The target is a bacterial DUF1801 domain-containing protein, with the sequence: MAEKTSSKPAKVAKEPDAKRGAAKPRQSTAKPSARKPAATKDAKPTLLSGGNPQIAKGDGDAPVQAYIAAMPGWKSDVGRRLDALIVRTVPGVRKAVKWNSPFYGVEGQGWFLAYHCFTKYIKVTFFRGASLSPLPPVESKDKNTRYFHIHEGEQLDEELVASWIRQASELPGWMS

The starting design is a 75-residue helical minibinder: MLSDKEQVKNIFEALLKDDIKYLKPENRAFLEKLYEKFKSMTGDDLKRLRDLFMAYIINSEDFEKFVESLKKEFQ

A model of the two together, with the target as the first chain:
């Protein structure tokens, strides 16, 4: 039984410009030379400090899925569960990757949630977390922001997290 | 909803109050100098600064490294 899904390497561009790294591939074979053989082969994900995937900034679901697929070990499953929970709770949610982190927002209202991989946990950021009930437990230097952390082996309290997501999605978020 | 200036101001002042004493002296001096420039900062410079502060809020565990990143952008 092949179930080595978790062994699949994450897709992380070492730099968003990997596709410009190779001078035009020569073709001992190739026609029309728009191919980027080095870029496709060398587009393996890079993990930054804390094991955080390096994903070029981009709008939409695709870069977020690339980030989630690149999350190391147990974190990838948590990323999939978070993404699904957010989508279920806020239909039509906007997604992007910014600063190597998934962002979730509402058109016209701004971004309400992001998450980032650290060595031993995932930090989930609510930019208006100080306005949620109950308060997410971790304080931030931004007085409006609160976090919660997810550690390996913890059961995600999906009812609580969905409640936070819904509340946050109804507040003005981080604009731009 | 807070403006970019107010969002950055809130974070900046919290760092100056609570954390600046732990920085190396050159980085402390730089950060204080940057705060003076920030008071009149507008436009694209303010947006770049806000973006770095947002990134710090979501992805940083190391204040000294954050100040080094500010130096790279703002000298």
């Amino acid at each position: 039984m092949a179930e080595k899904t978790s062994s699949k390497p994450a897709k992380v561009a070492k730099e968003p410009d990997a596709k410009r790294g190779a001078a035009k591939p020569r073709q001992s074979t190739a026609k029309p030379s728009a191919r980027k053989p080095a870029a496709t082969k060398d587009a393996k994900p890079t993990l930054l400090s804390g094991g955080n995937p390096q994903i070029a900034k981009g709008d939409g679901d695709a870069p977020v899925q690339a980030y989630i697929a690149a999350m190391p070990g147990w974190k990838s499953d948590v990323g999939r569960r978070l993404d699904a929970l957010i989508v279920r709770t806020v239909p039509g949610v906007r997604k992007a990757v910014k600063w190597n982190s998934p962002f979730y927002g509402v058109e016209g209202q701004g971004w309400f949630l992001a998450y980032h991989c650290f060595t031993k946990y995932i930090k989930v950021t609510f930019f208006r977390g100080a306005s949620l009930s109950p308060l997410p437990p971790v304080e931030s230097k931004d007085k409006n922001t609160r976090y919660f952390h997810i550690h390996e082996g913890e059961q995600l309290d999906e009812e609580l997290v969905a409640s936070w997501i819904r509340q946050a999605s109804e507040l003005p978020g981080w604009m731009s | 909803m807070l403006s970019d200036k107010e969002q950055v101001k809130n974070i900046f002042e919290a760092l100056l109050k609570d954390d600046i004493k732990y920085l190396k002296p050159e980085n402390r001096a730089f950060l204080e100098k940057l705060y003076e420039k920030f008071k009149s900062m507008t436009g694209d410079d303010l947006k770049r600064l806000r973006d770095l502060f947002m990134a710090y809020i979501i992805n940083s565990e190391d204040f000294e490294k954050f100040v080094e990143s500010l130096k790279k952008e703002f000298q």

The site combines a strand surface (Phe103, His116, Phe118, Lys123, Thr125, Tyr147) with loops bearing Trp99, Phe127, Trp174 and the charged run Lys141, Asp142, Lys143. Helix 3 of the binder lays Met54, Ile57 and Ile58 against the aromatic residues, while helix 1 faces the charged loop. All structures and effects here come from a predictive model, and none is measured. Each mutant is built on and compared with the reference, the best design so far.

The first mutant combines leucine 2 to alanine, leucine 15 to arginine, isoleucine 58 to tyrosine and glutamate 61 to glutamine. Predicted binding falls sharply. The model cannot place this binder with confidence, so only the old contacts are informative. Leu15 rested on target Lys141, which could repel an arginine, and Ile58 sat among target Trp99, Phe103, Thr125 and Phe127, where tyrosine may be too large. No single replacement can be blamed.

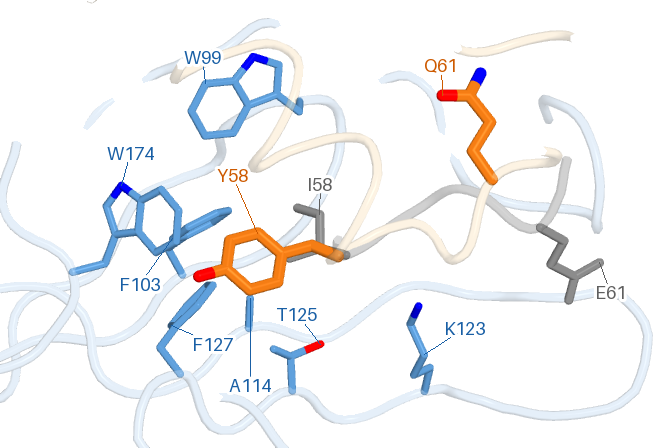
Isoleucine 58 to tyrosine and glutamate 61 to glutamine, laid onto the reference pose near target Trp99, Phe103 and Phe127, with old side chains gray, new ones orange and target residues blue. Throughout, dashed lines are the polar contacts of just the one model drawn; the discussion ignores those that don't recur across predictions.

Asparagine 10 to glutamate is computed to be unfavorable. Asn10 only grazed target Lys141 and Lys143. Glu10 hydrogen-bonds to target Asn144, but also brings its negative charge close to Asp142, and that repulsion probably outweighs the new bond.

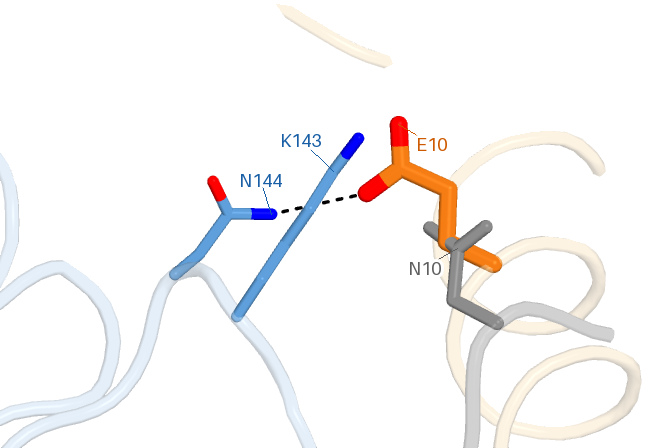
Asparagine 10 to glutamate, with target Lys143 and Asn144.

Changing leucine 15 to phenylalanine, aspartate 19 to tyrosine, aspartate 51 to leucine and glutamate 61 to aspartate is predicted to diminish binding greatly. Phe15 and Tyr19 both lie against target Lys141, but the salt bridge from position 19 is gone, and binder Asp18 forms one instead. Leu51 touches target Trp99 and Trp174, while Asp61 loses the glutamate's contacts with Phe118 and Tyr121. The pose shifts, separating binder Gln7 from target Trp174 and binder Met54 from target Phe103. The added hydrophobic surface seems not to repay this disturbance.

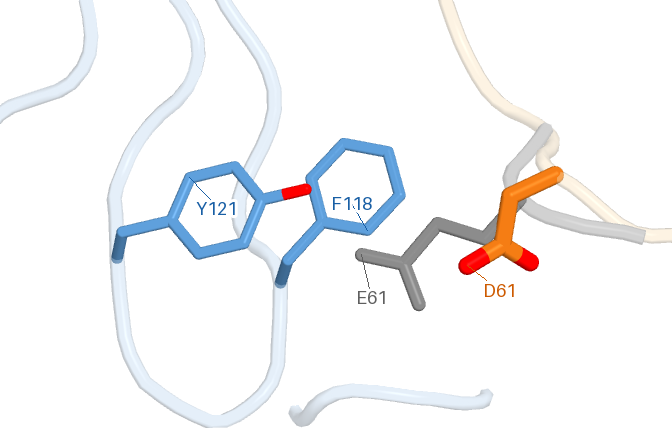
Glutamate 61 to aspartate, with target Phe118 and Tyr121.

With isoleucine 11 to phenylalanine, computed binding goes down. The ring reaches target Lys141 as well as Asp142, which the isoleucine already touched. Farther off, binder Ile57 loses its backbone hydrogen bond to target Lys123, and Glu61 comes away from target Phe118 and Tyr121. Extra bulk on helix 1 may be changing how helix 3 sits.

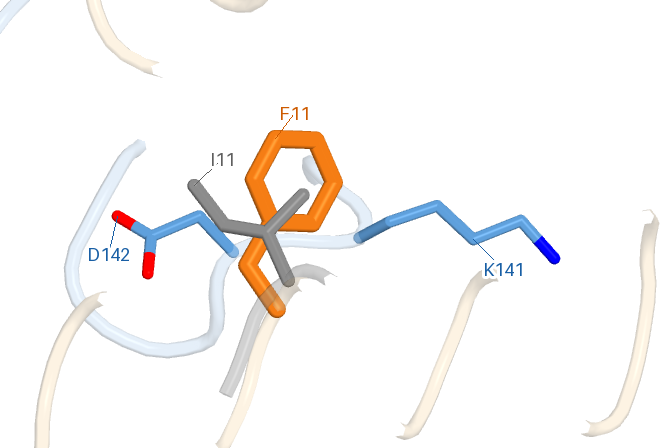
Isoleucine 11 to phenylalanine, with target Lys141 and Asp142.

Leucine 2 to valine leaves predicted binding essentially unchanged. Leu2 only brushed target Asn144, and valine makes no lasting contact, so this position appears to contribute little. The starting design remains the reference.

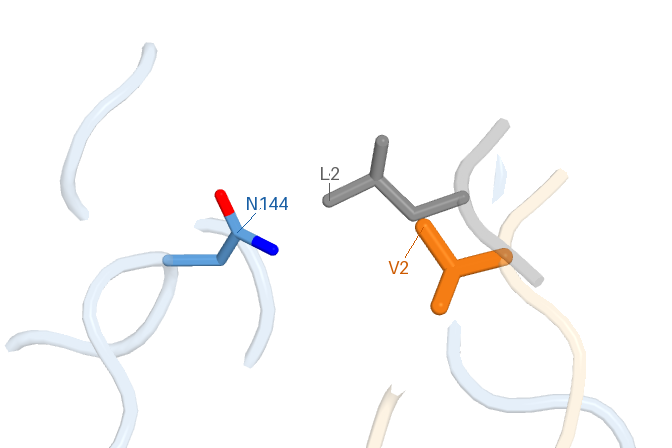
Leucine 2 to valine, with target Asn144.

Alanine 55 to glycine, together with asparagine 59 to alanine, is predicted to boost binding. Gly55 has little contact with target Trp99, where the alanine rested, and Ala59 stays against target His116. Trp99 now takes a backbone hydrogen bond from binder Asp51 and packs with binder Leu52, while binder Asp18 gains a salt bridge to target Lys141. Glycine usually destabilizes a helix, but smaller residues on this face may let helix 3 settle closer. The two effects cannot be separated, and both replacements enter the reference.

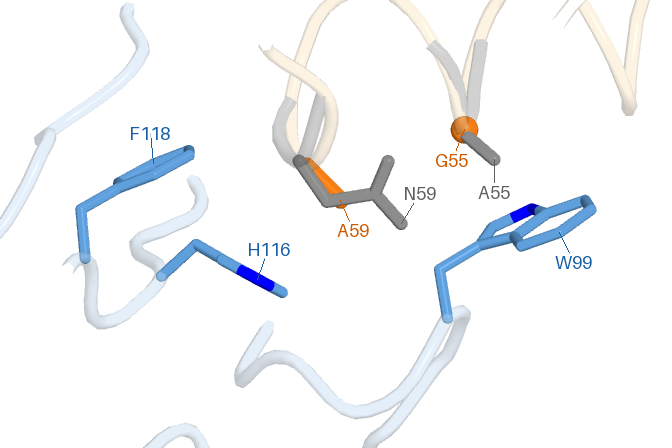
Asparagine 59 to alanine and alanine 55 to glycine, with target Trp99, His116 and Phe118.

Alanine 59 to glutamate with glutamate 61 to aspartate is computed to be strongly unfavorable. Glu59 still meets target His116, but Asp61 only skims target Ser49 and Phe118 and lacks the hydrogen bond to Tyr121. Helix 3 gains hydrogen bonds to target Lys123, yet binder Arg50 loses its bond to the target Met175 backbone and binder Met54 leaves target Lys98. A long, charged side chain at 59 may undo the close fit, though it is not tested alone.

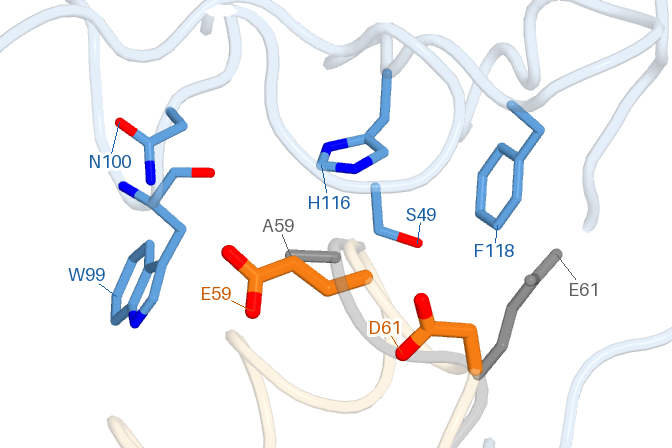
Alanine 59 to glutamate and glutamate 61 to aspartate near target Trp99, His116 and Phe118, with the old binder laid onto the new pose.

Computed binding holds about level for alanine 14 to glutamate plus lysine 72 to arginine. Glu14 makes fuller contact with target Lys141 than alanine did, but forms no salt bridge, and the one from binder Asp18 disappears. These changes may cancel. Position 72, on helix 4, stays clear of the target with either side chain. Neither replacement is kept.

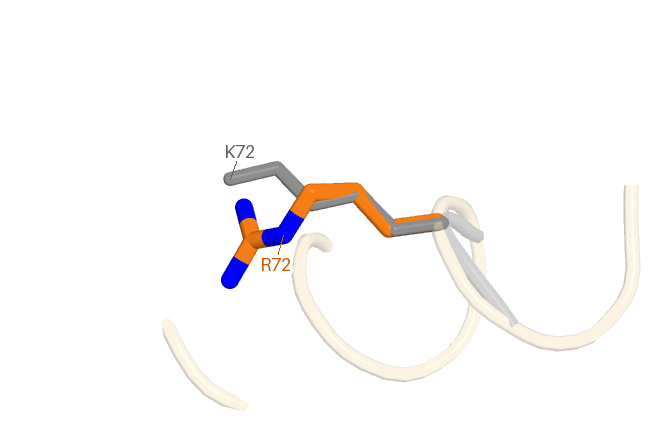
Lysine 72 to arginine, with the old binder laid onto the new pose and no target residue near enough to draw.

Isoleucine 57 to asparagine is predicted to diminish binding. The backbone hydrogen bonds to target Lys123 and Tyr147 survive, and the asparagine adds bonds to Ser140, Thr145 and Tyr147. It gives up the isoleucine's packing against Lys141, Asp142 and Tyr147, however. An amide must shed water to make such bonds, so a nonpolar side chain is probably worth more here.

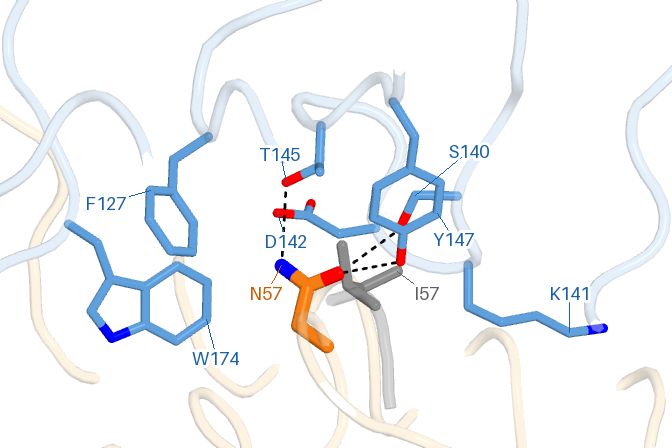
Isoleucine 57 to asparagine, with target Ser140, Lys141, Asp142, Thr145 and Tyr147.

The next mutant carries glutamine 7 to methionine, alanine 14 to aspartate, aspartate 18 to tryptophan and aspartate 19 to glutamate. Computed binding goes far down. Met7 stays on target Trp174 but cannot make the glutamine's hydrogen bond to Asp142, and Trp18 has no stable contact in place of the salt bridge to Lys141. Glu19 keeps its own bridge, and Asp14 adds one to target Lys143. On helix 3, Arg50, Met54 and Ile57 each lose a contact, suggesting that the cost spreads beyond helix 1.

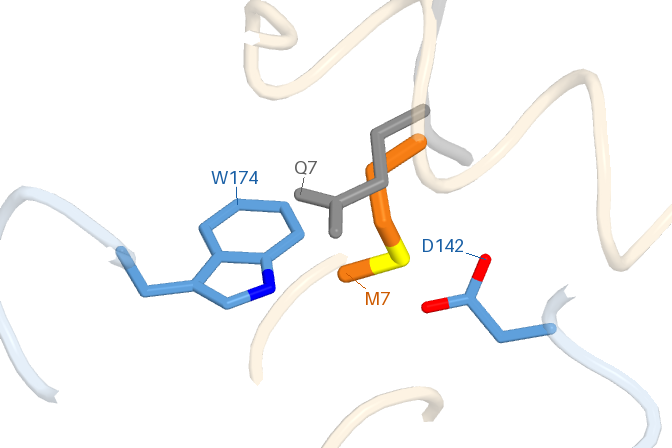
Glutamine 7 to methionine, with target Asp142 and Trp174 and the old binder laid onto the new pose.

Leucine 2 to tyrosine paired with isoleucine 58 to tyrosine is predicted to diminish binding severely. Tyr2 settles on target Lys143 and Asn144. Tyr58 trades the isoleucine's contact with target Ala114 for Trp99 and Trp174, while binder Asp51 and Leu52 lose their backbone bond and packing with Trp99. Both mutants containing Tyr58 fare badly, which suggests crowding in this pocket, although each also carries other replacements.

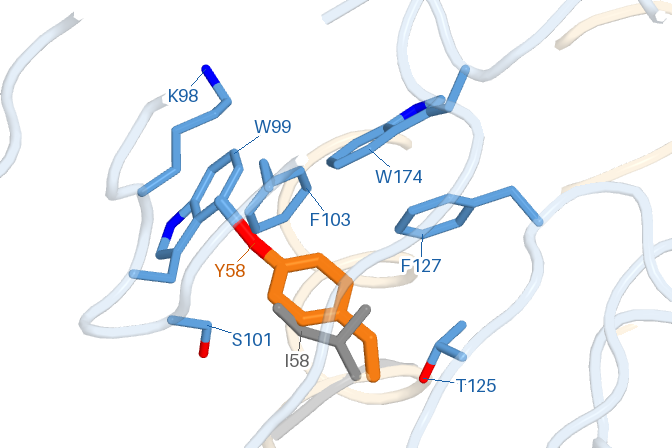
Isoleucine 58 to tyrosine, with target Trp99, Phe103, Thr125, Phe127 and Trp174.

Alanine 14 to glutamate with arginine 50 to tyrosine is computed to be unfavorable. Glu14 hardly reaches target Lys141 this time. Tyr50 packs against target Trp174 and Ser176 and hydrogen-bonds to Trp174, but the arginine's bond to the Met175 backbone is lost, as is the contact between binder Gln7 and Trp174. Since Glu14 was tolerated earlier, the loss of arginine is the likelier cause.

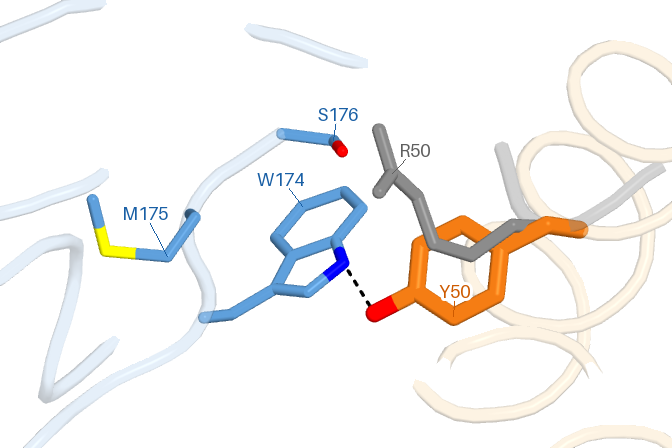
Arginine 50 to tyrosine, with target Trp174, Met175 and Ser176.

For isoleucine 11 to glutamate, isoleucine 57 to lysine, alanine 59 to leucine and glutamate 61 to methionine, predicted binding drops steeply. No reliable pose emerges. Both isoleucines packed on target Lys141 and Asp142, so putting charges in their place plausibly spoils that patch. Leucine could also crowd target His116, but the individual costs are unknown.

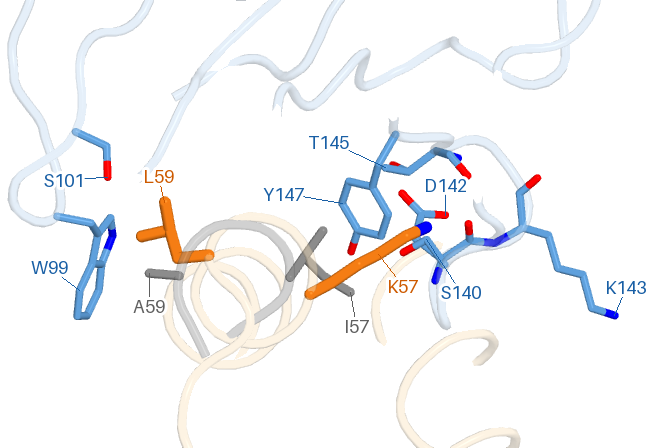
Isoleucine 57 to lysine and alanine 59 to leucine, laid onto the reference pose near target Trp99, Asp142 and Tyr147.

Isoleucine 58 to valine is computed to be favorable. One carbon smaller, valine keeps the contacts with target Phe103, Ala114 and Phe127, releases Thr125, and gains a backbone hydrogen bond to Lys123. That bond also appeared in mutants that did not improve, so a better size match with the pocket may matter more. Val58 joins the reference.

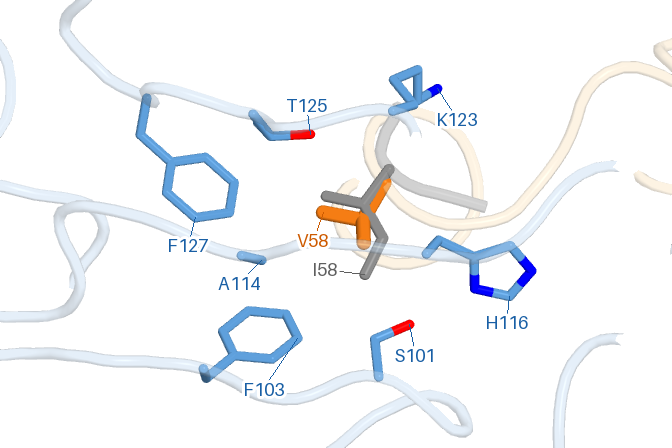
Isoleucine 58 to valine, with target Phe103, Ala114, Lys123, Thr125 and Phe127.

Glutamate 61 to aspartate, made alone, has no appreciable effect on computed binding and is not kept. In this reference the glutamate only packs against target Phe118, and aspartate does the same. The earlier losses involving Asp61 may therefore stem from the accompanying replacements, although Glu61 then also had a hydrogen bond to target Tyr121 to lose.

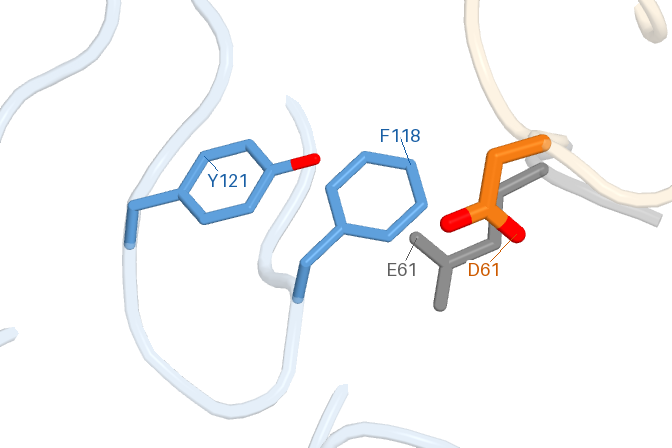
Glutamate 61 to aspartate, beside target Phe118 and Tyr121.

Computed binding goes up with aspartate 4 to alanine, alanine 14 to valine, leucine 31 to phenylalanine and glutamate 61 to aspartate. Val14 packs against target Lys141, which alanine scarcely reached, and Asp61 stays on target Phe118. Positions 4 and 31 make no steady target contact, so any effect from them is presumably indirect. The pose shifts: binder Met54 exchanges target Trp99 for Phe127, Val58 picks up target Thr125, and Ile57 leaves target Asp142. The contacts do not single out a cause, and all four replacements are carried forward.

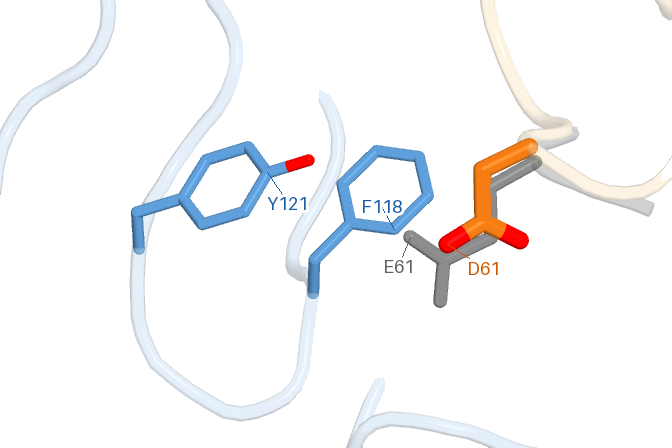
Glutamate 61 to aspartate in the four-replacement mutant, with target Phe118 and Tyr121.

This mutant is the best design overall, with a confidently modelled interface and predicted binding far above that of the start. It differs from the start by Ala4, Val14, Phe31, Gly55, Val58, Ala59 and Asp61, and its sequence is: MLSAKEQVKNIFEVLLKDDIKYLKPENRAFFEKLYEKFKSMTGDDLKRLRDLFMGYIVASDDFEKFVESLKKEFQ

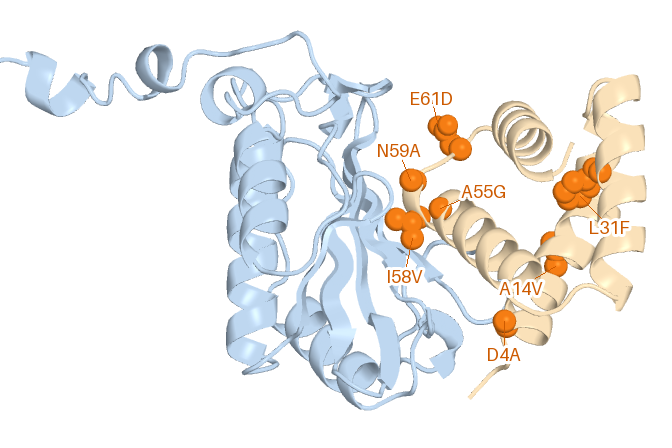
The whole final complex, with the target pale blue, the binder pale orange and side chains that differ from the start as orange spheres.

The predictions favor a close-fitting helix 3 with modestly sized nonpolar side chains at its center. Binder Met54 lies among target Phe103, Phe127 and Trp174, and position 58 does best as valine against Phe103, Ala114, Thr125 and Phe127. Position 57 favors isoleucine against target Tyr147, with its backbone bonded to Lys123 and Tyr147. Small residues at 55 and 59, tested as a pair, suit the approach to target Trp99 and His116, with binder Asp51 and Leu52 holding Trp99. Binder Arg50 appears worth keeping beside target Trp174 and Met175, and position 61 accepts either acidic residue.

On helix 1, the favored design sets aliphatic residues at 11, 14 and 15 along target Lys141, with Asp19 pairing with that lysine and Gln7 resting on target Trp174. The predictions argue against glutamate at 10 near target Asp142, phenylalanine at 11 and a polar side chain at 57. Less directly, they argue against tyrosine at 50 or 58 and long side chains at 59. At this site, extra bulk or extra hydrogen bonds are not expected to repay a poorer fit of helix 3.